Shaping an antibody Fv against an FDX-ACB domain

The target is the FDX-ACB domain of the phenylalanine--tRNA ligase beta subunit from Nitrobacter winogradskyi. The site spans a face of beta strands, the neighboring loops and one side of a helix.

Target sequence: PAFQPVSRDFAFIVDRTVKAADIVRAAQNVDRKLVSGVTVFDIYEGKGIDADKKSVAIAVRLQPRDRTFTDQEIEAVAGKIVAEVAKRTGGSLR

Starting antibody Fv: VH: QVQLVQSGAEVKKPGASVKVSCKASGYTFTTLSINWVRQAPGQGLEWMGEINGDNGESYYDEKFQGRVTMTRDTSISTAYMELSRLRSDDTAVYYCARLGALYDLTLAYWGQGTTVTVSS VL: DIQMTQSPSFLSASVGDRVTITCRASQSIIDRLAWYQQKPEKAPKRLIYKASNLASGVPSRFSGSGSGTEFTLTISSLQPEDFATYYCQQYVRIPYTFGQGTKLEIK

Folding the sequences together gives this model.
Amino acid sequence: PAFQPVSRDFAFIVDRTVKAADIVRAAQNVDRKLVSGVTVFDIYEGKGIDADKKSVAIAVRLQPRDRTFTDQEIEAVAGKIVAEVAKRTGGSLR
Amino acid sequence: QVQLVQSGAEVKKPGASVKVSCKASGYTFTTLSINWVRQAPGQGLEWMGEINGDNGESYYDEKFQGRVTMTRDTSISTAYMELSRLRSDDTAVYYCARLGALYDLTLAYWGQGTTVTVSS
Amino acid sequence: DIQMTQSPSFLSASVGDRVTITCRASQSIIDRLAWYQQKPEKAPKRLIYKASNLASGVPSRFSGSGSGTEFTLTISSLQPEDFATYYCQQYVRIPYTFGQGTKLEIK
């Protein structure tokens, strides 16, 4: 690829019943051109988290196609990911 | 310029409570969590917990559960950490710290620290 | 909880030396490992994130490596301003935990 990819980590709190796949799908769908992959790297429930909740950590890979990203562009996509996960799953950043 | 400015040093007796403030500037306060980390004299760093600036939800290390309360006031961009039933081994420097970004879970920006001394 | 163990606890070295500090996790943390530098009476400063990525403004003589449970911080040519205490920290899951620290002193 002509441009370096970037990877960014997010940690969400969701109800225990929320499927990790729904979080992944929400993050992926924000910008199908830019988001090249979403990986869950941790799911945690137990002490420190409410009994009906869990923490899900994801890594989002962003692949530029026609130019390098500016910091503002990365911040904008990150904000959209947070908003879309909240909308589709009710989750919030931890 | 992200800046975290903490309240001044405190001297407390065992059994009392302390509330440390952390005023944030240089970014939209509600977008990122504030973490609290303490350091006893001559010792290492100890993560205490974090608070989401937007919804106010807090997540604590279990060793502090029941004694620590983290809050924030979005109108003045300030986070607070209150530790109750103080013991002499709570003597430490208390730091607030912010994540690097929404997508950066590391502690990139730190307050100057607040010394809390607990002595009889 | 994930325990982080650093070695050595103390290191004495001369300006110009290459130094290496090791951090071991009690279980895999993948690559979610950060390194911090702390000078006396100052707040910690982030040096490395995600095991090997240099934070903005950090001199290139600092580097990190490792994955899984074993990680290293290397200073390729020690400078006078590098005498400090160094901490590793896992951020794969809460509670986040730090190593006990490595104090680097001038010989």

Every structure and every judgment of binding here comes from prediction, not measurement. Numbering is sequential along each chain, and binder residues are marked VH or VL.

Round 1 tries VH T31F in CDR-H1. Versus the running best, here the starting design, this variant is predicted to be the weaker binder. Threonine only grazes target L93, and the larger phenylalanine does no more. Elsewhere, VH L102 loses its contact with target L93, so the ring may disturb nearby packing while adding none of its own.

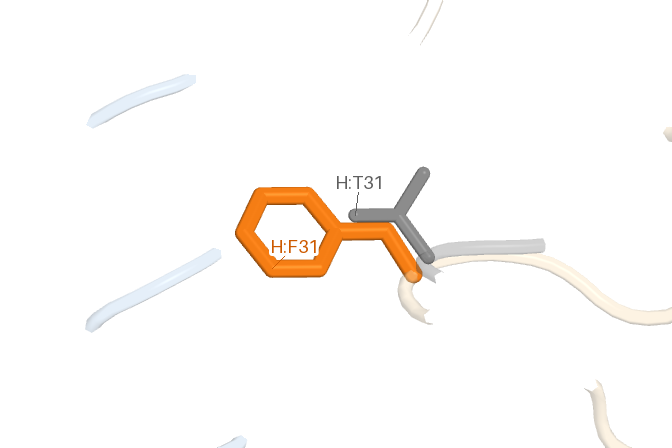
VH T31F, with the old side chain gray and the new one orange; target residues, blue in close-ups, are too distant to appear here. Throughout, dashed lines are the polar contacts of just the one model drawn; the text counts only contacts that most of the models share.

Round 2 pairs VH L102Y in CDR-H3 with VL R93N in CDR-L3. The predicted effect is that binding gets weaker. Tyrosine keeps leucine's contacts with target A78 and L93, reaches target F10, E75 and V82, and hydrogen-bonds to the helix backbone. Asparagine, however, replaces arginine's salt bridge to target D42 with a hydrogen bond and gives up target Y44. That loss may outweigh the extra packing, though neither change is tested alone.

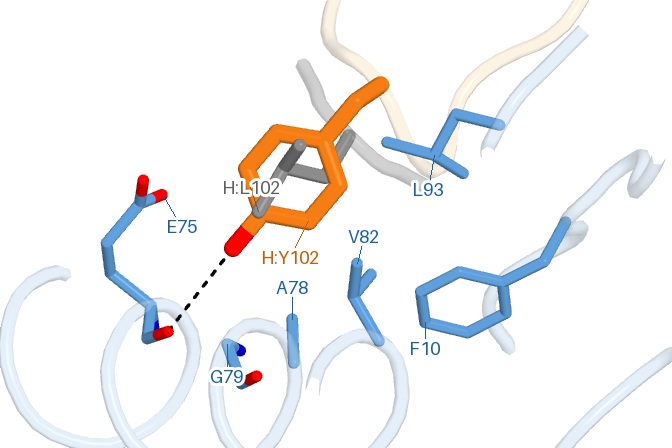
VH L102Y with target F10, E75, A78, G79, V82 and L93.

Round 3 tries VL R32F in CDR-L1. It is expected to make binding much weaker. Arginine forms a salt bridge with target D9 while lying against target F41, serving an acidic and an aromatic neighbor at once. Phenylalanine cannot pair with the acid, a plausible cause of the drop, but the variant cannot be placed reliably on the target, so its contacts are unknown.

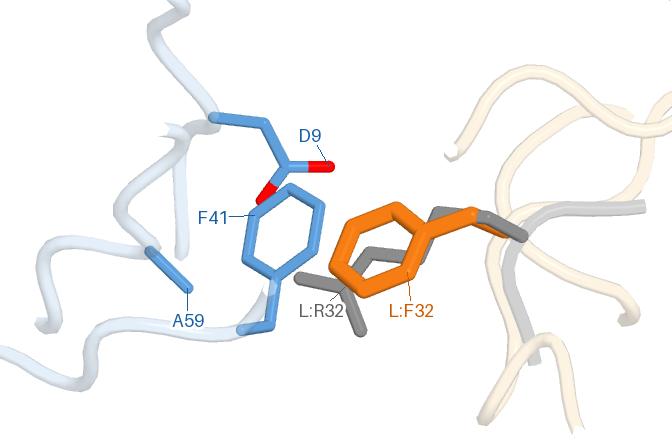
VL R32F with target D9, F41 and A59.

Round 4 tries VH Y59M in CDR-H2. This variant is predicted to bind more strongly than the running best. Tyrosine rests against target I13, I49 and R94, and methionine keeps the latter two. VH E57 now takes over the contact with target I13, forms a salt bridge with target K53 and hydrogen-bonds to target S92. The slimmer, flexible side chain seems to make room for its neighbor. The change is carried forward.

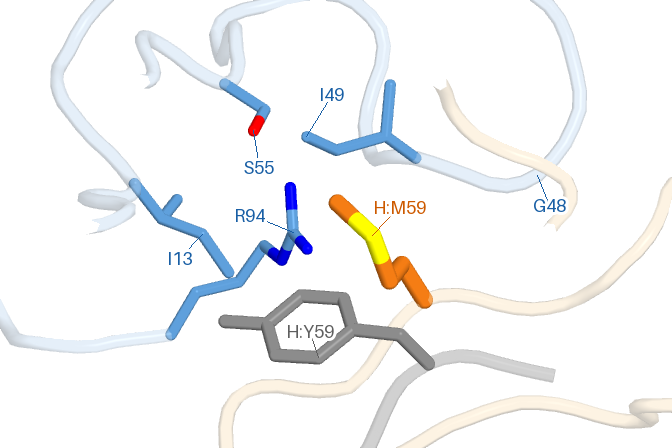
VH Y59M with target I13, G48, I49, S55 and R94.

Round 5 tries VL V92F in CDR-L3. Versus the running best, the variant is modelled as an equally good binder. Both side chains lean on target F41, and the ring finds no further partner. Gains and losses elsewhere appear to cancel, and valine stays.

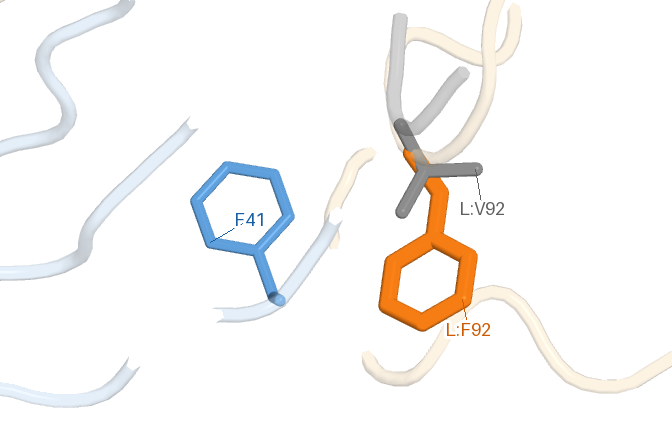
VL V92F with target F41.

Round 6 tries VH L99K in CDR-H3. The predicted effect is stronger binding. Leucine has no lasting contact with the target, whereas lysine hydrogen-bonds to the backbone of target R94. That residue ends the modelled chain, so a long side chain tipped with a positive charge may suit its terminal oxygens. The lysine joins VH M59 in the running best.

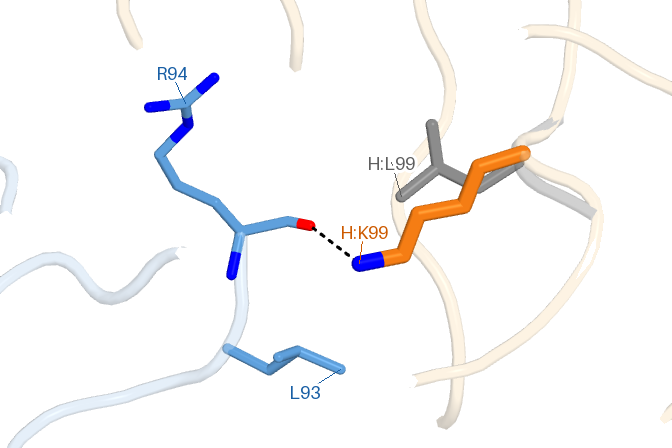
VH L99K with target L93 and R94.

Round 7 combines VH E57D and VH M59Y in CDR-H2. The pair is expected to make binding to the target weaker. Aspartate keeps the negative charge but is a carbon shorter, and it loses glutamate's hold on target I13, K53 and S92. Tyrosine regains target I13 but lacks the contact methionine now has with target Y44. Shorter reach, crowding by the ring or both could be responsible.

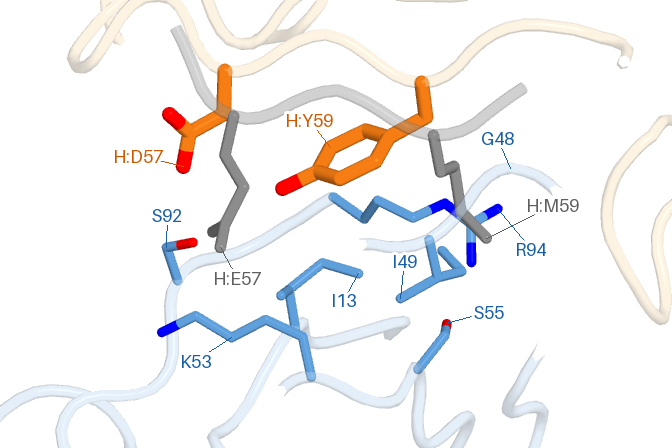
VH M59Y and VH E57D with target I13, G48, I49, K53, S55, S92 and R94.

Round 8 tries VH M59Y alone. The variant is computed to be a weaker binder than the running best. Tyrosine trades target Y44 and I49 for I13, and VH E57, though unchanged, loses target I13 and its salt bridge to target K53. This mirrors round 4 and suggests that the ring and the glutamate compete for the same patch.

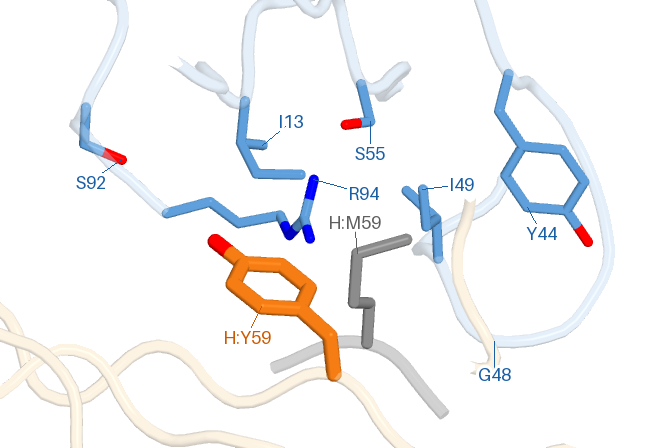
VH M59Y with target I13, Y44, G48, I49, S55, S92 and R94.

Round 9 pairs VH Y103E in CDR-H3 with VL V92Y. Versus the running best, this variant is predicted to be a slightly stronger binder. Glutamate lets go of target E75 but preserves the packing against target R8, F10, I74 and A78, along with the backbone hydrogen bond to target D9. The new VL tyrosine meets target F41, as valine does. Farther off, framework residue VH E62 gains hydrogen bonds to target Y44 and K47. The small gain cannot be assigned to either change, and both are carried forward.

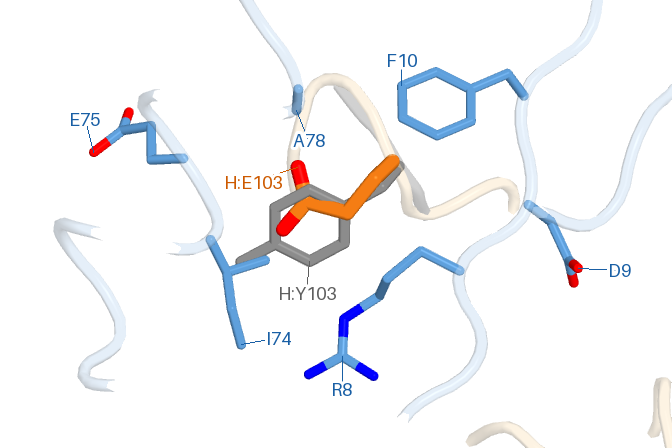
VH Y103E with target R8, D9, F10, I74, E75 and A78.

Round 10 tries VH E103N. The computed effect is that binding gets neither stronger nor weaker. Asparagine no longer reaches target I74 but keeps the other packing and the backbone bond to target D9. A negative charge therefore seems unnecessary here, although the running best retains glutamate.

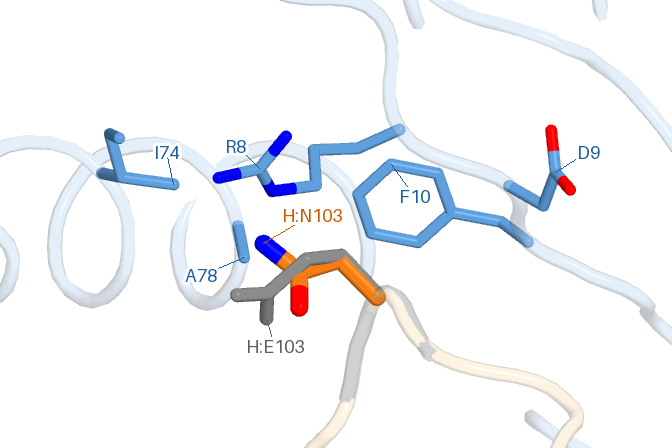
VH E103N with target R8, D9, F10, I74 and A78.

Round 11 combines VH M59Y and VH K99L. Together they are expected to make binding far weaker. Leucine forfeits lysine's hydrogen bond to target R94. Tyrosine picks up target I13 but loses target Y44, I49 and S55, while VH E57 again parts from target I13 and K53. The result agrees with the earlier single changes at both positions.

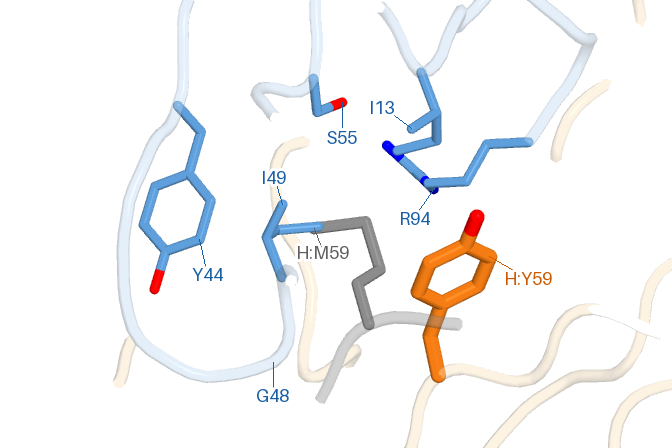
VH M59Y with target I13, Y44, G48, I49, S55 and R94.

Round 12 pairs VH N52M in CDR-H2 with VH E103F. This variant is predicted to bind about as well as the running best. Methionine exchanges asparagine's hydrogen bond to the backbone of target L93 for packing against target I13 and R94. Phenylalanine touches the same residues glutamate packs against but lacks the backbone bond to target D9. New packing may offset the lost polar contacts, and neither change is kept.

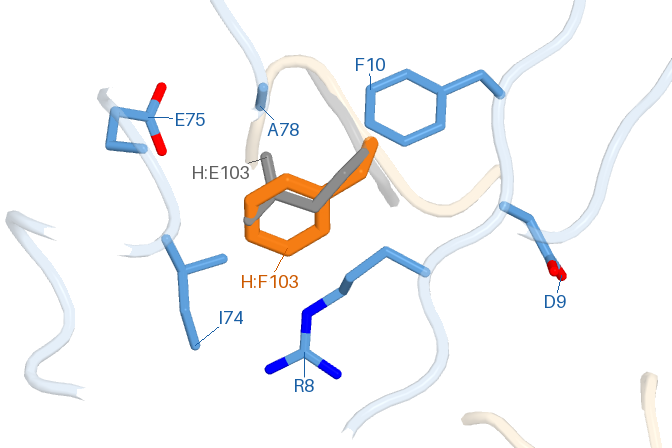
VH E103F with target R8, D9, F10, I74, E75 and A78.

Round 13 tries VL I94L in CDR-L3. Versus the running best, the variant is computed to be an equally good binder. Both isomers touch target Y44 and hydrogen-bond through their backbone to target D42. Leucine also reaches target R94, with no evident benefit, so isoleucine stays.

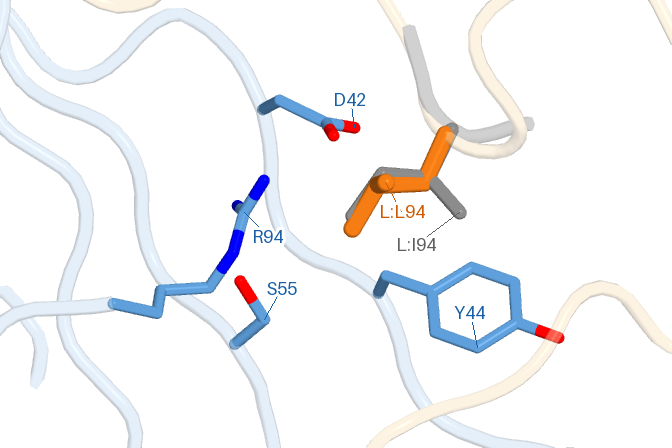
VL I94L with target D42, Y44, S55 and R94.

Round 14 combines VH D104S in CDR-H3 with VL I94L. The predicted effect is weaker binding. Leucine makes the same contacts as in round 13, where it is neutral, which points to the serine or to the combination. Yet aspartate and serine both only brush target D9, so their direct contacts do not explain the result. VH K99 now sits close to the like-charged target R94, and the aspartate may have helped balance those charges.

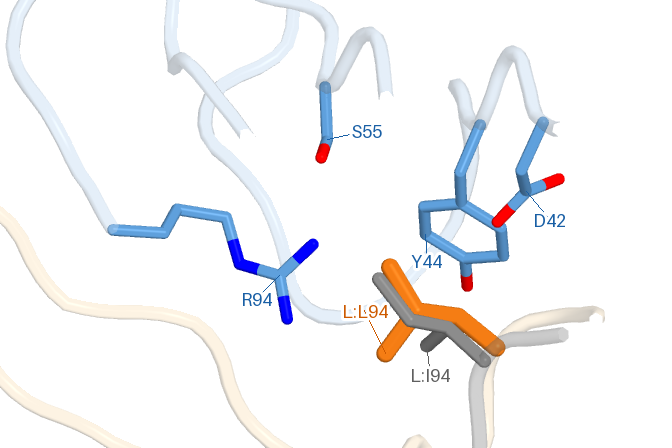
VL I94L beside target D42, Y44, S55 and R94.

The overall best is the round 9 design, carrying VH Y59M, VH L99K, VH Y103E and VL V92Y. It is predicted to bind far more strongly than the start, with a confidently modelled interface.

Final sequence: VH: QVQLVQSGAEVKKPGASVKVSCKASGYTFTTLSINWVRQAPGQGLEWMGEINGDNGESMYDEKFQGRVTMTRDTSISTAYMELSRLRSDDTAVYYCARKGALEDLTLAYWGQGTTVTVSS VL: DIQMTQSPSFLSASVGDRVTITCRASQSIIDRLAWYQQKPEKAPKRLIYKASNLASGVPSRFSGSGSGTEFTLTISSLQPEDFATYYCQQYYRIPYTFGQGTKLEIK

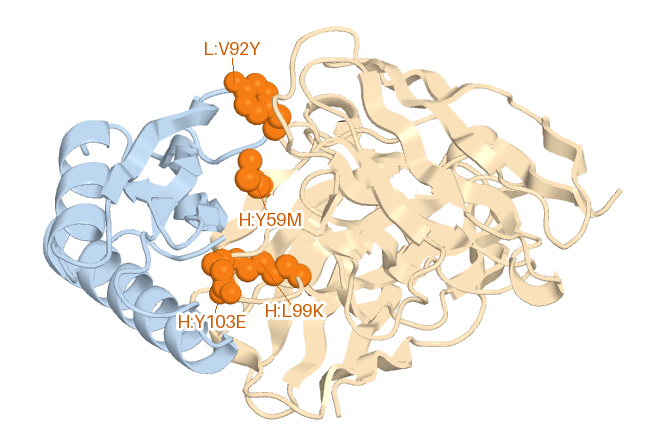
The final complex, with the target pale blue, the binder pale orange and side chains that differ from the start as orange spheres.

The predictions favor a binder that surrounds target R94 with polar partners: lysine at VH 99 for its backbone, alongside the salt bridge from VH E50 and the hydrogen bond from VL Y96. They favor flexible methionine at VH 59 against target Y44 and I49, with glutamate at VH 57 reaching target I13, K53 and S92. Arginines at VL 32 and VL 93 suit the acidic target residues D9 and D42.

There is more freedom at VH 103, where varied side chains pack between strand and helix, at VL 92, which accepts valine or an aromatic ring, and at VL 94, which accepts isoleucine or leucine. The predictions argue against phenylalanine at VL 32 above all, and also against tyrosine at VH 59, leucine at VH 99 and phenylalanine at VH 31. With less certainty, since these changes come only in pairs, they discourage shortening VH E57, enlarging VH L102 or removing the charge of VL R93 or VH D104.